# A minibinder against an actinomycete protein-L-isoaspartate O-methyltransferase

A tryptophan in a surface loop, with acidic residues on either side of it in the chain, marks the binding site on this target, a protein-L-isoaspartate O-methyltransferase from Actinomycetes. The binder is a 69-residue miniprotein. All structures and outcomes described here are computed predictions, plausible but not verified by measurement.

Target sequence: MIWETSAADLASSVTHRSSRWRGPVARTPRHVFVPAWWEANGGRWELRDPVNETQWFPAAYSDRSLVTQVGSLHADRAKPDDRPTGRPTSSATLPSLVVRMFQHARIDDGDELLDVGTGSGYGTALAAHRLGAEAVTSIDVDGYLVEAARDRLATIGLHPTVERVDATGPLPDKRERFDRIVATVAVRAVPASWLTSLRTGGRLVTTIAGTSLILTAQKRADGAAVGRIEWDRAGFMHVRHGDDYPPSPSALLAAAHEMDGDDTTTGPYPVVDVANAWDLDSMLGLTAPGIEHAYRKDGDRRIAVMAHADGSWARAVAVGSGAPIVHQGGPRRLWNLLDSIRAYWLQHGELPARGARVLITPEGETRLARGTWRAVL

Starting binder sequence: MAEKLTVSMKYAGGTIELTLEMKDVDDAEKAYKEFEKFIDLAIELEVEDEEIPRAAKKVERFLAKFLKF

Predicted structure:
Amino acid sequence: MIWETSAADLASSVTHRSSRWRGPVARTPRHVFVPAWWEANGGRWELRDPVNETQWFPAAYSDRSLVTQVGSLHADRAKPDDRPTGRPTSSATLPSLVVRMFQHARIDDGDELLDVGTGSGYGTALAAHRLGAEAVTSIDVDGYLVEAARDRLATIGLHPTVERVDATGPLPDKRERFDRIVATVAVRAVPASWLTSLRTGGRLVTTIAGTSLILTAQKRADGAAVGRIEWDRAGFMHVRHGDDYPPSPSALLAAAHEMDGDDTTTGPYPVVDVANAWDLDSMLGLTAPGIEHAYRKDGDRRIAVMAHADGSWARAVAVGSGAPIVHQGGPRRLWNLLDSIRAYWLQHGELPARGARVLITPEGETRLARGTWRAVL
Amino acid sequence: MAEKLTVSMKYAGGTIELTLEMKDVDDAEKAYKEFEKFIDLAIELEVEDEEIPRAAKKVERFLAKFLKF
């Protein structure tokens, strides 16, 4: 009774009344799939679970992402006094975004679905309610996540296939098995194995790592897939090949607030909060992945800093929307990259990534095109 | 100076409509957030793929004047 009302309220808040995903959300007990999570507090992460958090249940039915793993530590295996540091490595994606990824996939009754990035198992449960569990295969590289998700699904009577598989490698015994592939993990380029496993006319949906760009494509008879970069946005955890992420340039980002640049110039465009300007952020992530940003206002002053693990950095400071003084150093001029994107936007009246045509070759190369603009991922 | 853009998309249940007004960089950010809500609804109602690109291009061209995005 209690969870059913909460799930129904969540469904009403995240789906249109005509959505075929309203029922699946209303029937899925999210608290079973996310029994614990991490919340950031300063430089450390604190556990939330039914024992130590009185608002645990309402939070489980909120439309928010819940971080389930920091470093190697899964929240549902943590001790109450664990305080890990580092960055999230797994998350239960907010219900509205999970539903939106399924909607991009254009799922029909009778479709066979590959769900890439099992995670908590919540998205798998939604898909199983929508299609029937026998039509759903869910994969993750993390053996613990696979086992936990399978157990949670079983507690609600659902028995989809859930397997430990590295999605970036071969997908054994899955040749031309699926009408739909939906990934809730980000990839740099679409793996060739996804095209092999997709039926002709089948559709895939994923995001491009380091960006908020959503890629959709449909498989042709020749084994390639064609589609586009959608006008929507999403952010997911990067697909893992193991346990490592690239080194963070956080020390350089901090130091850049005070360093003199190898170059100092006056820029032509205002200082912007790039991390919250997702079009600009996505263009940078597409063309120069791995840039980290900081932004603050100090009265009328706008201050933006950029840093990359290769030692490149930039600082731009301006009053209001005025012309900034820009310091840049290291191998690349990061602020110039940003300004090139903004110059393109002014010249063409649009940025090229959203709405770009996509070609995914059978060999696994992802190509983007818009007019004369080209990119290969 | 206020500039005004009206964008519409058709679907089986009717028309989705967005009207934006803009004066400066901060208004451009607000306009972009309203466009995101418009896109959310279009996706949920499965508006035709051709309609979404046309609407998005109009909004993006309108916003390019401010160079904030």

In the starting design, I52, P53 and A56 of binder helix 2 rest against that tryptophan, target W231. Binder helix 1 runs from target W278 and D279, past D232 and R100, to H16. The end of helix 2 and the loop after it meet target W345 and L346. Each round mutates the current lead, the best design so far, and is ranked against it.

## The tryptophan loop and the binder's tail

Round 1 tests P53F/L67I, and predicted binding strength is lower than for the current lead. Before mutation, binder P53 in helix 2 lies against target W231, and L67 in the C-terminal loop touches target L346. Phenylalanine adds bulk at the first site, and isoleucine moves a branch closer to the backbone at the second. The variant cannot be placed reliably on the target, so there are no new contacts to show which change is responsible. Neither is kept.

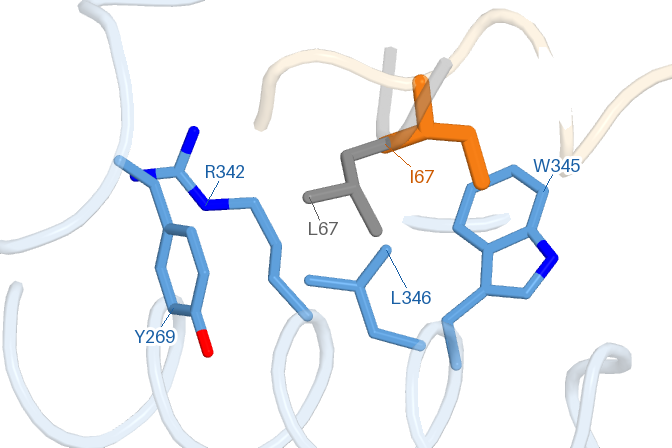
Binder mutation L67I, with the old side chain in gray, the new one in orange, and target Y269, R342, W345 and L346 in blue. Here and below, any dashes link polar atoms that lie close in one sampled model; the text counts only contacts that most of the models share.

## The end of helix 1

Round 2 introduces I43H, and the computed change in binding is a large decrease. Binder I43, late in helix 1, sits among target R100, H104 and D232, whereas the histidine variant has no dependable bound arrangement. A compact aliphatic group plausibly fits between these side chains better than a flat, polar ring does. The lead retains I43.

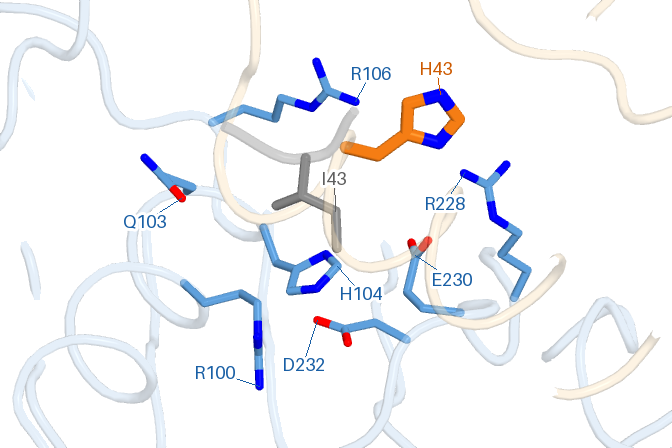
I43H laid onto the earlier design's pose, near target R100, Q103, H104 and D232.

In round 3, I43Y is predicted to be a large loss for binding. The model again fails to settle on a complex, leaving no clear replacement for the isoleucine's contacts with target R100, H104 and D232. Two different rings fare badly here, which suggests that the site is restrictive in shape despite its polar surroundings. The starting design remains the lead.

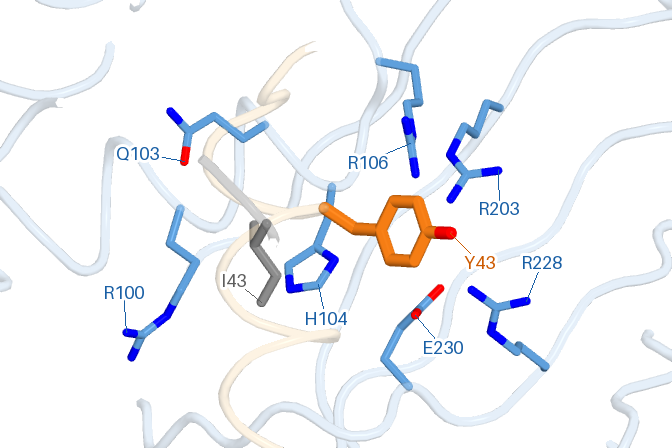
I43Y superimposed on the earlier design's pose, with target R100, Q103, H104, R106 and R228.

Round 4 combines E44L/K68L, and modelled binding strength is far lower than for the current lead. Binder E44 in helix 1 lies against target T15 and H16 and hydrogen-bonds to the H16 backbone, while K68 in the binder's tail has no steady partner. A leucine side chain cannot make that hydrogen bond, but the variant's position on the target is too uncertain to assign the loss to either mutation. Both are dropped.

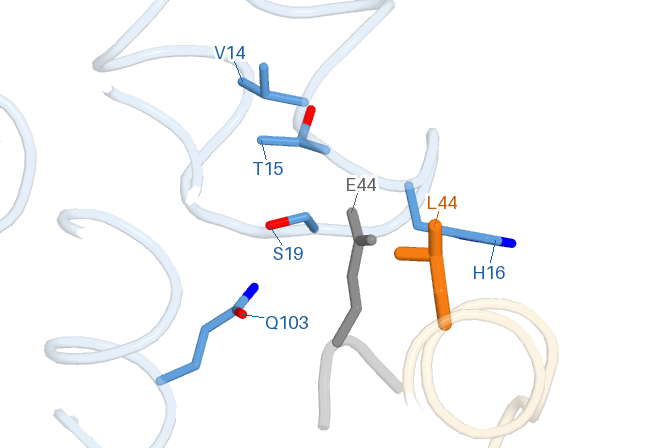
E44L laid onto the earlier design's pose, beside target V14, T15, H16, S19 and Q103.

## The two helices across the central face

For A28L/D40K, in round 5, the predicted change in binding is a large increase. Binder A28, early in helix 1, makes no steady contact, whereas the longer leucine reaches target A277. Further along the helix, D40 forms a salt bridge with target R100 but lies near the like-charged D232. K40 gives up both interactions and rests against R100, itself a like charge. Added nonpolar contact and relief of repulsion from D232 are both possible causes, and this round does not separate them. The pair is carried forward.

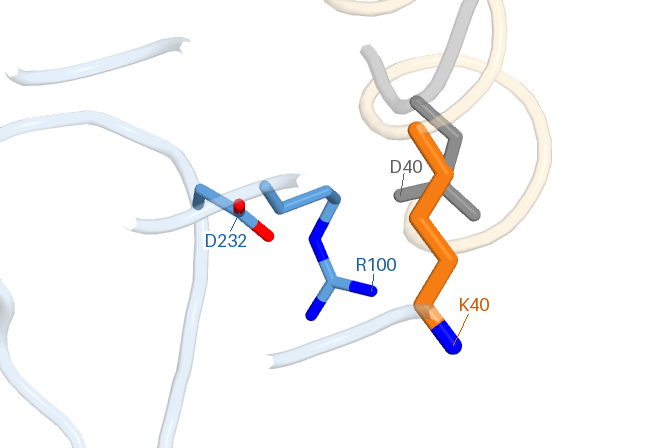
D40K on the binder, with target R100 and D232.

In round 6, P53E is a computed gain for binding. The glutamate keeps the proline's contact with target W231, and the differences appear elsewhere. Binder D24 gains a salt bridge with target R302, and binder D49 meets target R228. Binder E60 is no longer close to the like-charged target E350, although binder R61 loses a backbone hydrogen bond to target G349. Proline lacks the amide hydrogen used in helical bonding, so its replacement may let helix 2 sit differently. E53 joins the lead.

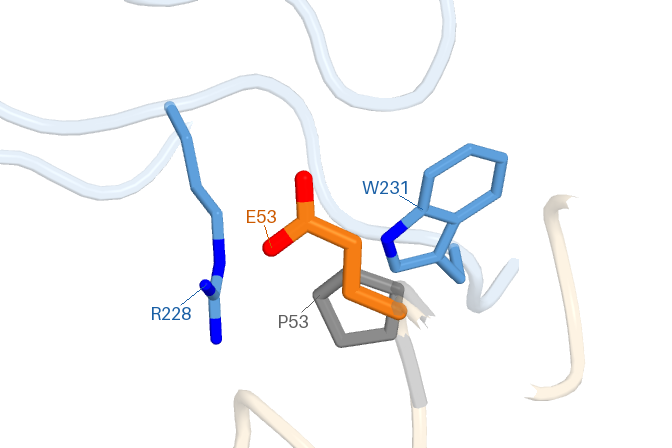
P53E on the binder, with target R228 and W231.

Round 7 tests E29L, and predicted binding strength is about level with the current lead. Binder E29 in helix 1 touches target N276 and lies near the acidic D273. Leucine removes that like-charge pairing, keeps N276 and adds target W278. However, binder V25 and L28 lose their contacts with target P270 and V272, respectively, so gains and losses may cancel. E29 stays.

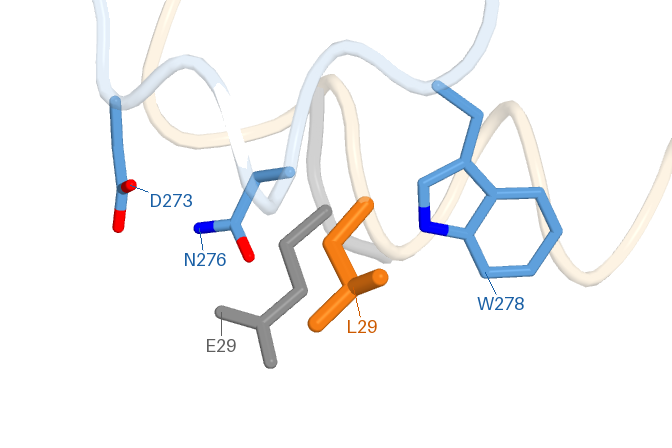
E29L on the binder, with target D273, N276 and W278.

For E36F, in round 8, the model shows essentially no change in binding. In the current lead, binder E36 in the middle of helix 1 lies against target R233 and W278. Phenylalanine keeps both and extends to target D232 and R354. Elsewhere, binder L67 regains target L346, while binder K57 approaches the like-charged target R370. Covering charged groups with a nonpolar ring may cost as much as the extra contact provides. The mutation is not adopted.

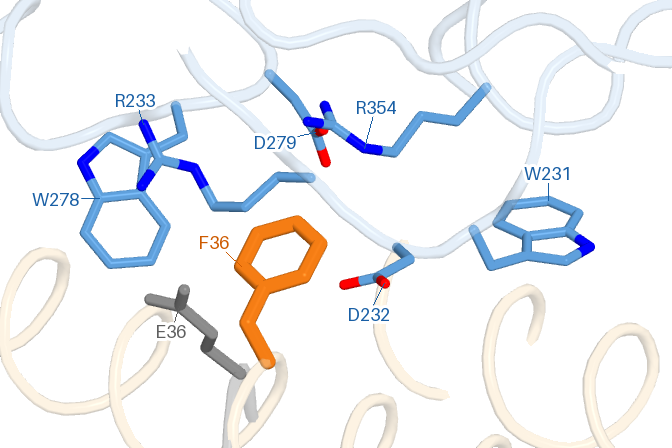
E36F on the binder, among target D232, R233, W278 and R354.

In round 9, K40E is predicted to be roughly binding-neutral. The glutamate still lies along target R100 and turns a like-charge pairing into a salt bridge. Such bridges often yield little where water competes for both charges. Since the sign of the charge seems to matter little here, L28 becomes the likelier source of the gain in round 5, though it is not tested alone. The lead keeps K40.

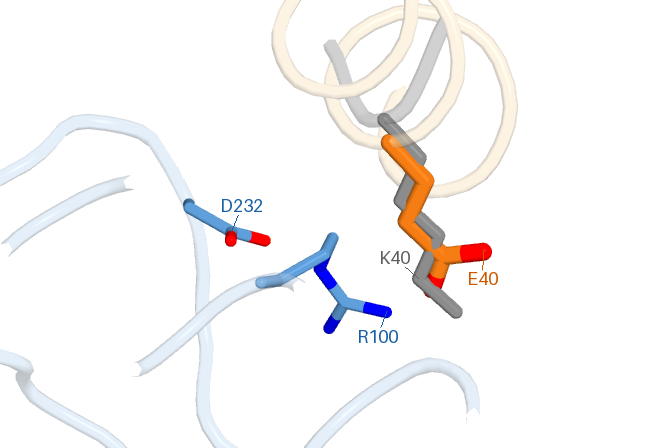
K40E on the binder, with target R100 and D232.

Round 10 combines L28F/A56W, and computed binding strength is higher than for the current lead. Binder L28 by now touches target V272, and phenylalanine spans both V272 and A277, a small nonpolar patch suited to a hydrophobic side chain. In helix 2, A56 meets only target W231, whereas tryptophan also reaches D279 and R354. Binder D49 gains contact with target W231 while nearing the acidic E230, and binder L67 meets target L346. Either larger side chain could account for the improvement, and both are carried forward.

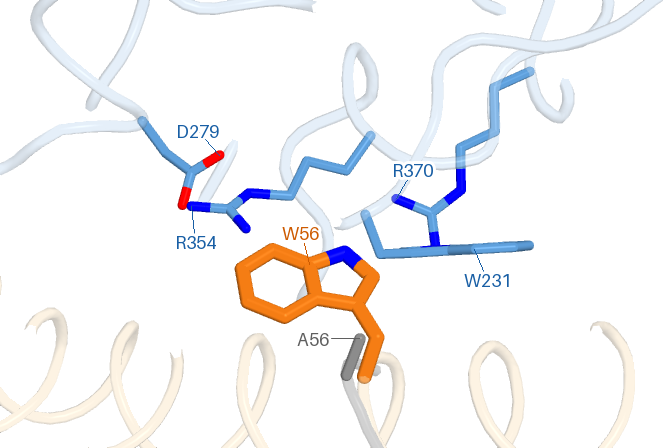
A56W on the binder, with target W231, D279, R354 and R370.

## The polar rim and the flanks of the tryptophan

For K40Y/K68V, in round 11, the expected change in binding is negligible. Tyrosine keeps the lysine's contact with target R100 without the charge repulsion, touches target V14 and hydrogen-bonds to its backbone. In the tail, K68 now lies against target L346, and valine adds Y269. Binder E60 also meets target W345, while binder K57 nears the like-charged R370. These mostly favorable contacts do not explain the flat result, and the lead is unchanged.

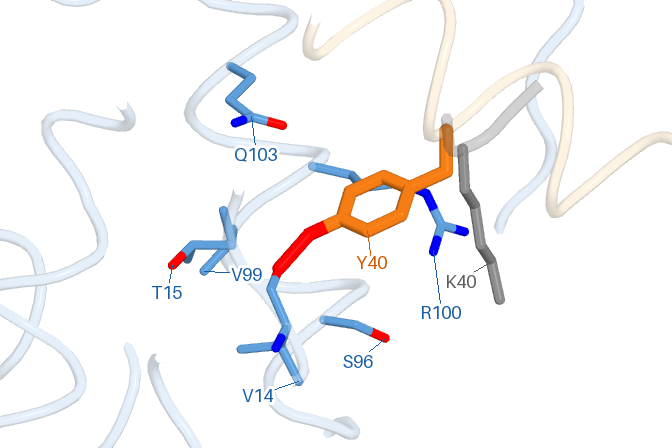
K40Y on the binder, near target V14, T15, R100 and Q103.

In round 12, E29R/D49S is modelled as about binding-neutral. Arginine at binder position 29 removes the like-charge pairing with target D273 and hydrogen-bonds to N276. Binder D49, early in helix 2, forms salt bridges with target R106 and R228, touches W231 and lies near E230. Serine keeps only the W231 contact. Binder L45 also gains contact with target H16. The lost bridges may be offset by reduced repulsion and the new hydrogen bond. Neither mutation is kept.

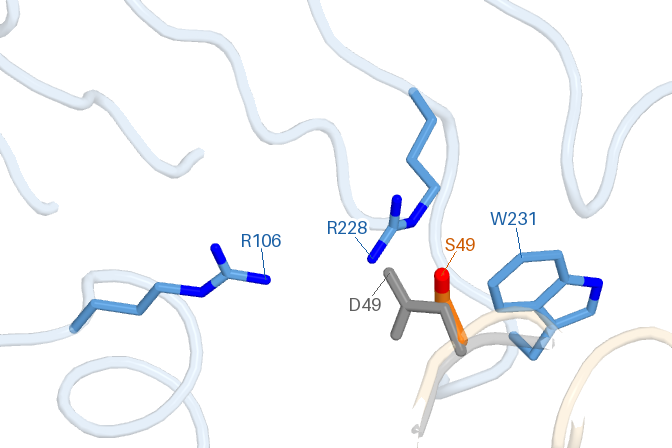
D49S on the binder, with target R106, R228 and W231.

Round 13 tests L45F/D49T, and predicted binding strength is close to that of the current lead. Binder L45, at the end of helix 1, only grazes target H16, whereas phenylalanine rests against it. Threonine at position 49 keeps contact with target R228 and W231 but loses both the salt bridges and the repulsion from E230. Together with round 12, this suggests that the aspartate is replaceable, although a partner mutation could compensate each time. The lead stays as it is.

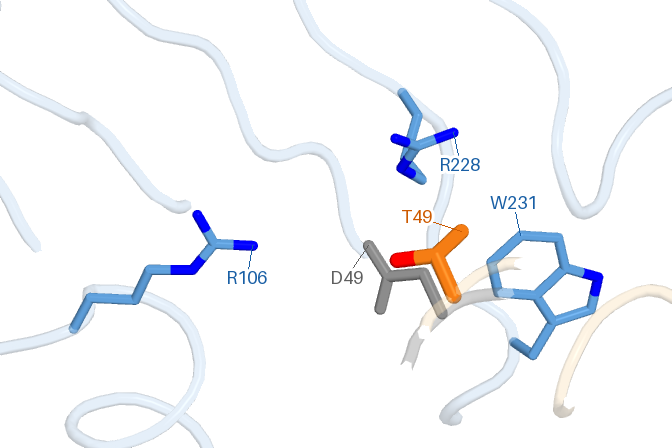
D49T on the binder, with target R106, R228 and W231.

For E44L/W56T, in round 14, computed binding is about unchanged. Leucine loses the hydrogen bond from binder E44 to the backbone of target H16 but lies against T15 and H16. Threonine at position 56 keeps target W231 and gives up D279 and R354. Contacts shift along binder helix 1 as well: F35 gains target R354, and I43 gains R100 and a backbone hydrogen bond to Q103, while F28, K33 and I39 lose target A277, W278 and W231, respectively. This rearrangement may compensate for the smaller residue at position 56. The tolerance of E44L here suggests that the loss in round 4 depends on K68L or on the earlier background. The pair is not adopted.

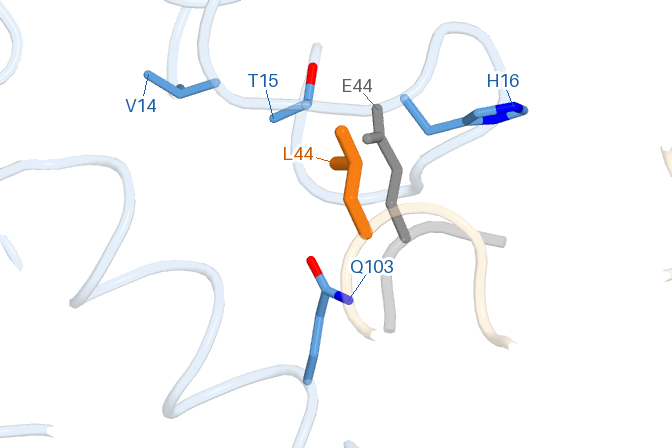
E44L on the binder, with target V14, T15, H16 and Q103.

## The whole interface

The best design overall is the lead from round 10. It carries A28F/D40K/P53E/A56W relative to the start, ranks far higher in predicted binding, and has a confidently modelled interface.

Final binder sequence: MAEKLTVSMKYAGGTIELTLEMKDVDDFEKAYKEFEKFIKLAIELEVEDEEIERAWKKVERFLAKFLKF

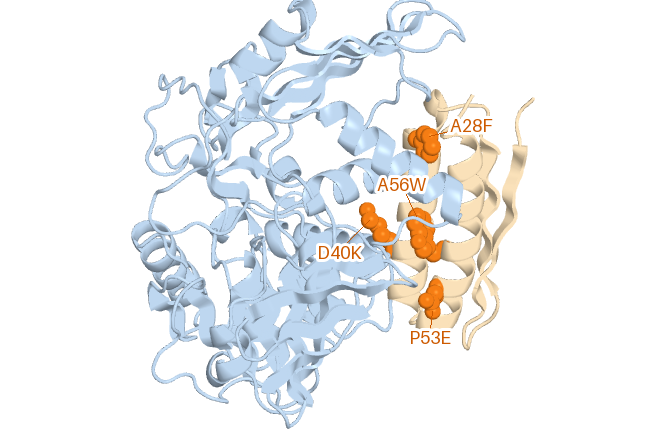
The final complex, with the target in pale blue, the binder in pale orange and the side chains that differ from the start as orange spheres.

The predictions favor a binder that surrounds target W231, here with I39, D49, I52, E53 and W56, and extends to nonpolar patches at both ends of the site. At one end, they favor a large hydrophobic residue at binder position 28 against target V272 and A277, with binder Y32 on target W278 and D279, and acidic D24 and D26 paired with target R302. At the other, binder L63, A64 and L67 cover target W345, and F69 lies against the loop around target Y269. Position 43 is best left as isoleucine, and glutamate is preferred to proline at position 53. Tryptophan fits at position 56 but does not appear essential.

Binder positions 29, 36, 40 and 49 accept varied chemistry, and an added salt bridge or broader contact among them need not improve predicted binding. The changes to avoid are histidine or tyrosine at position 43 and, at least in the starting background, the pairs P53F/L67I and E44L/K68L.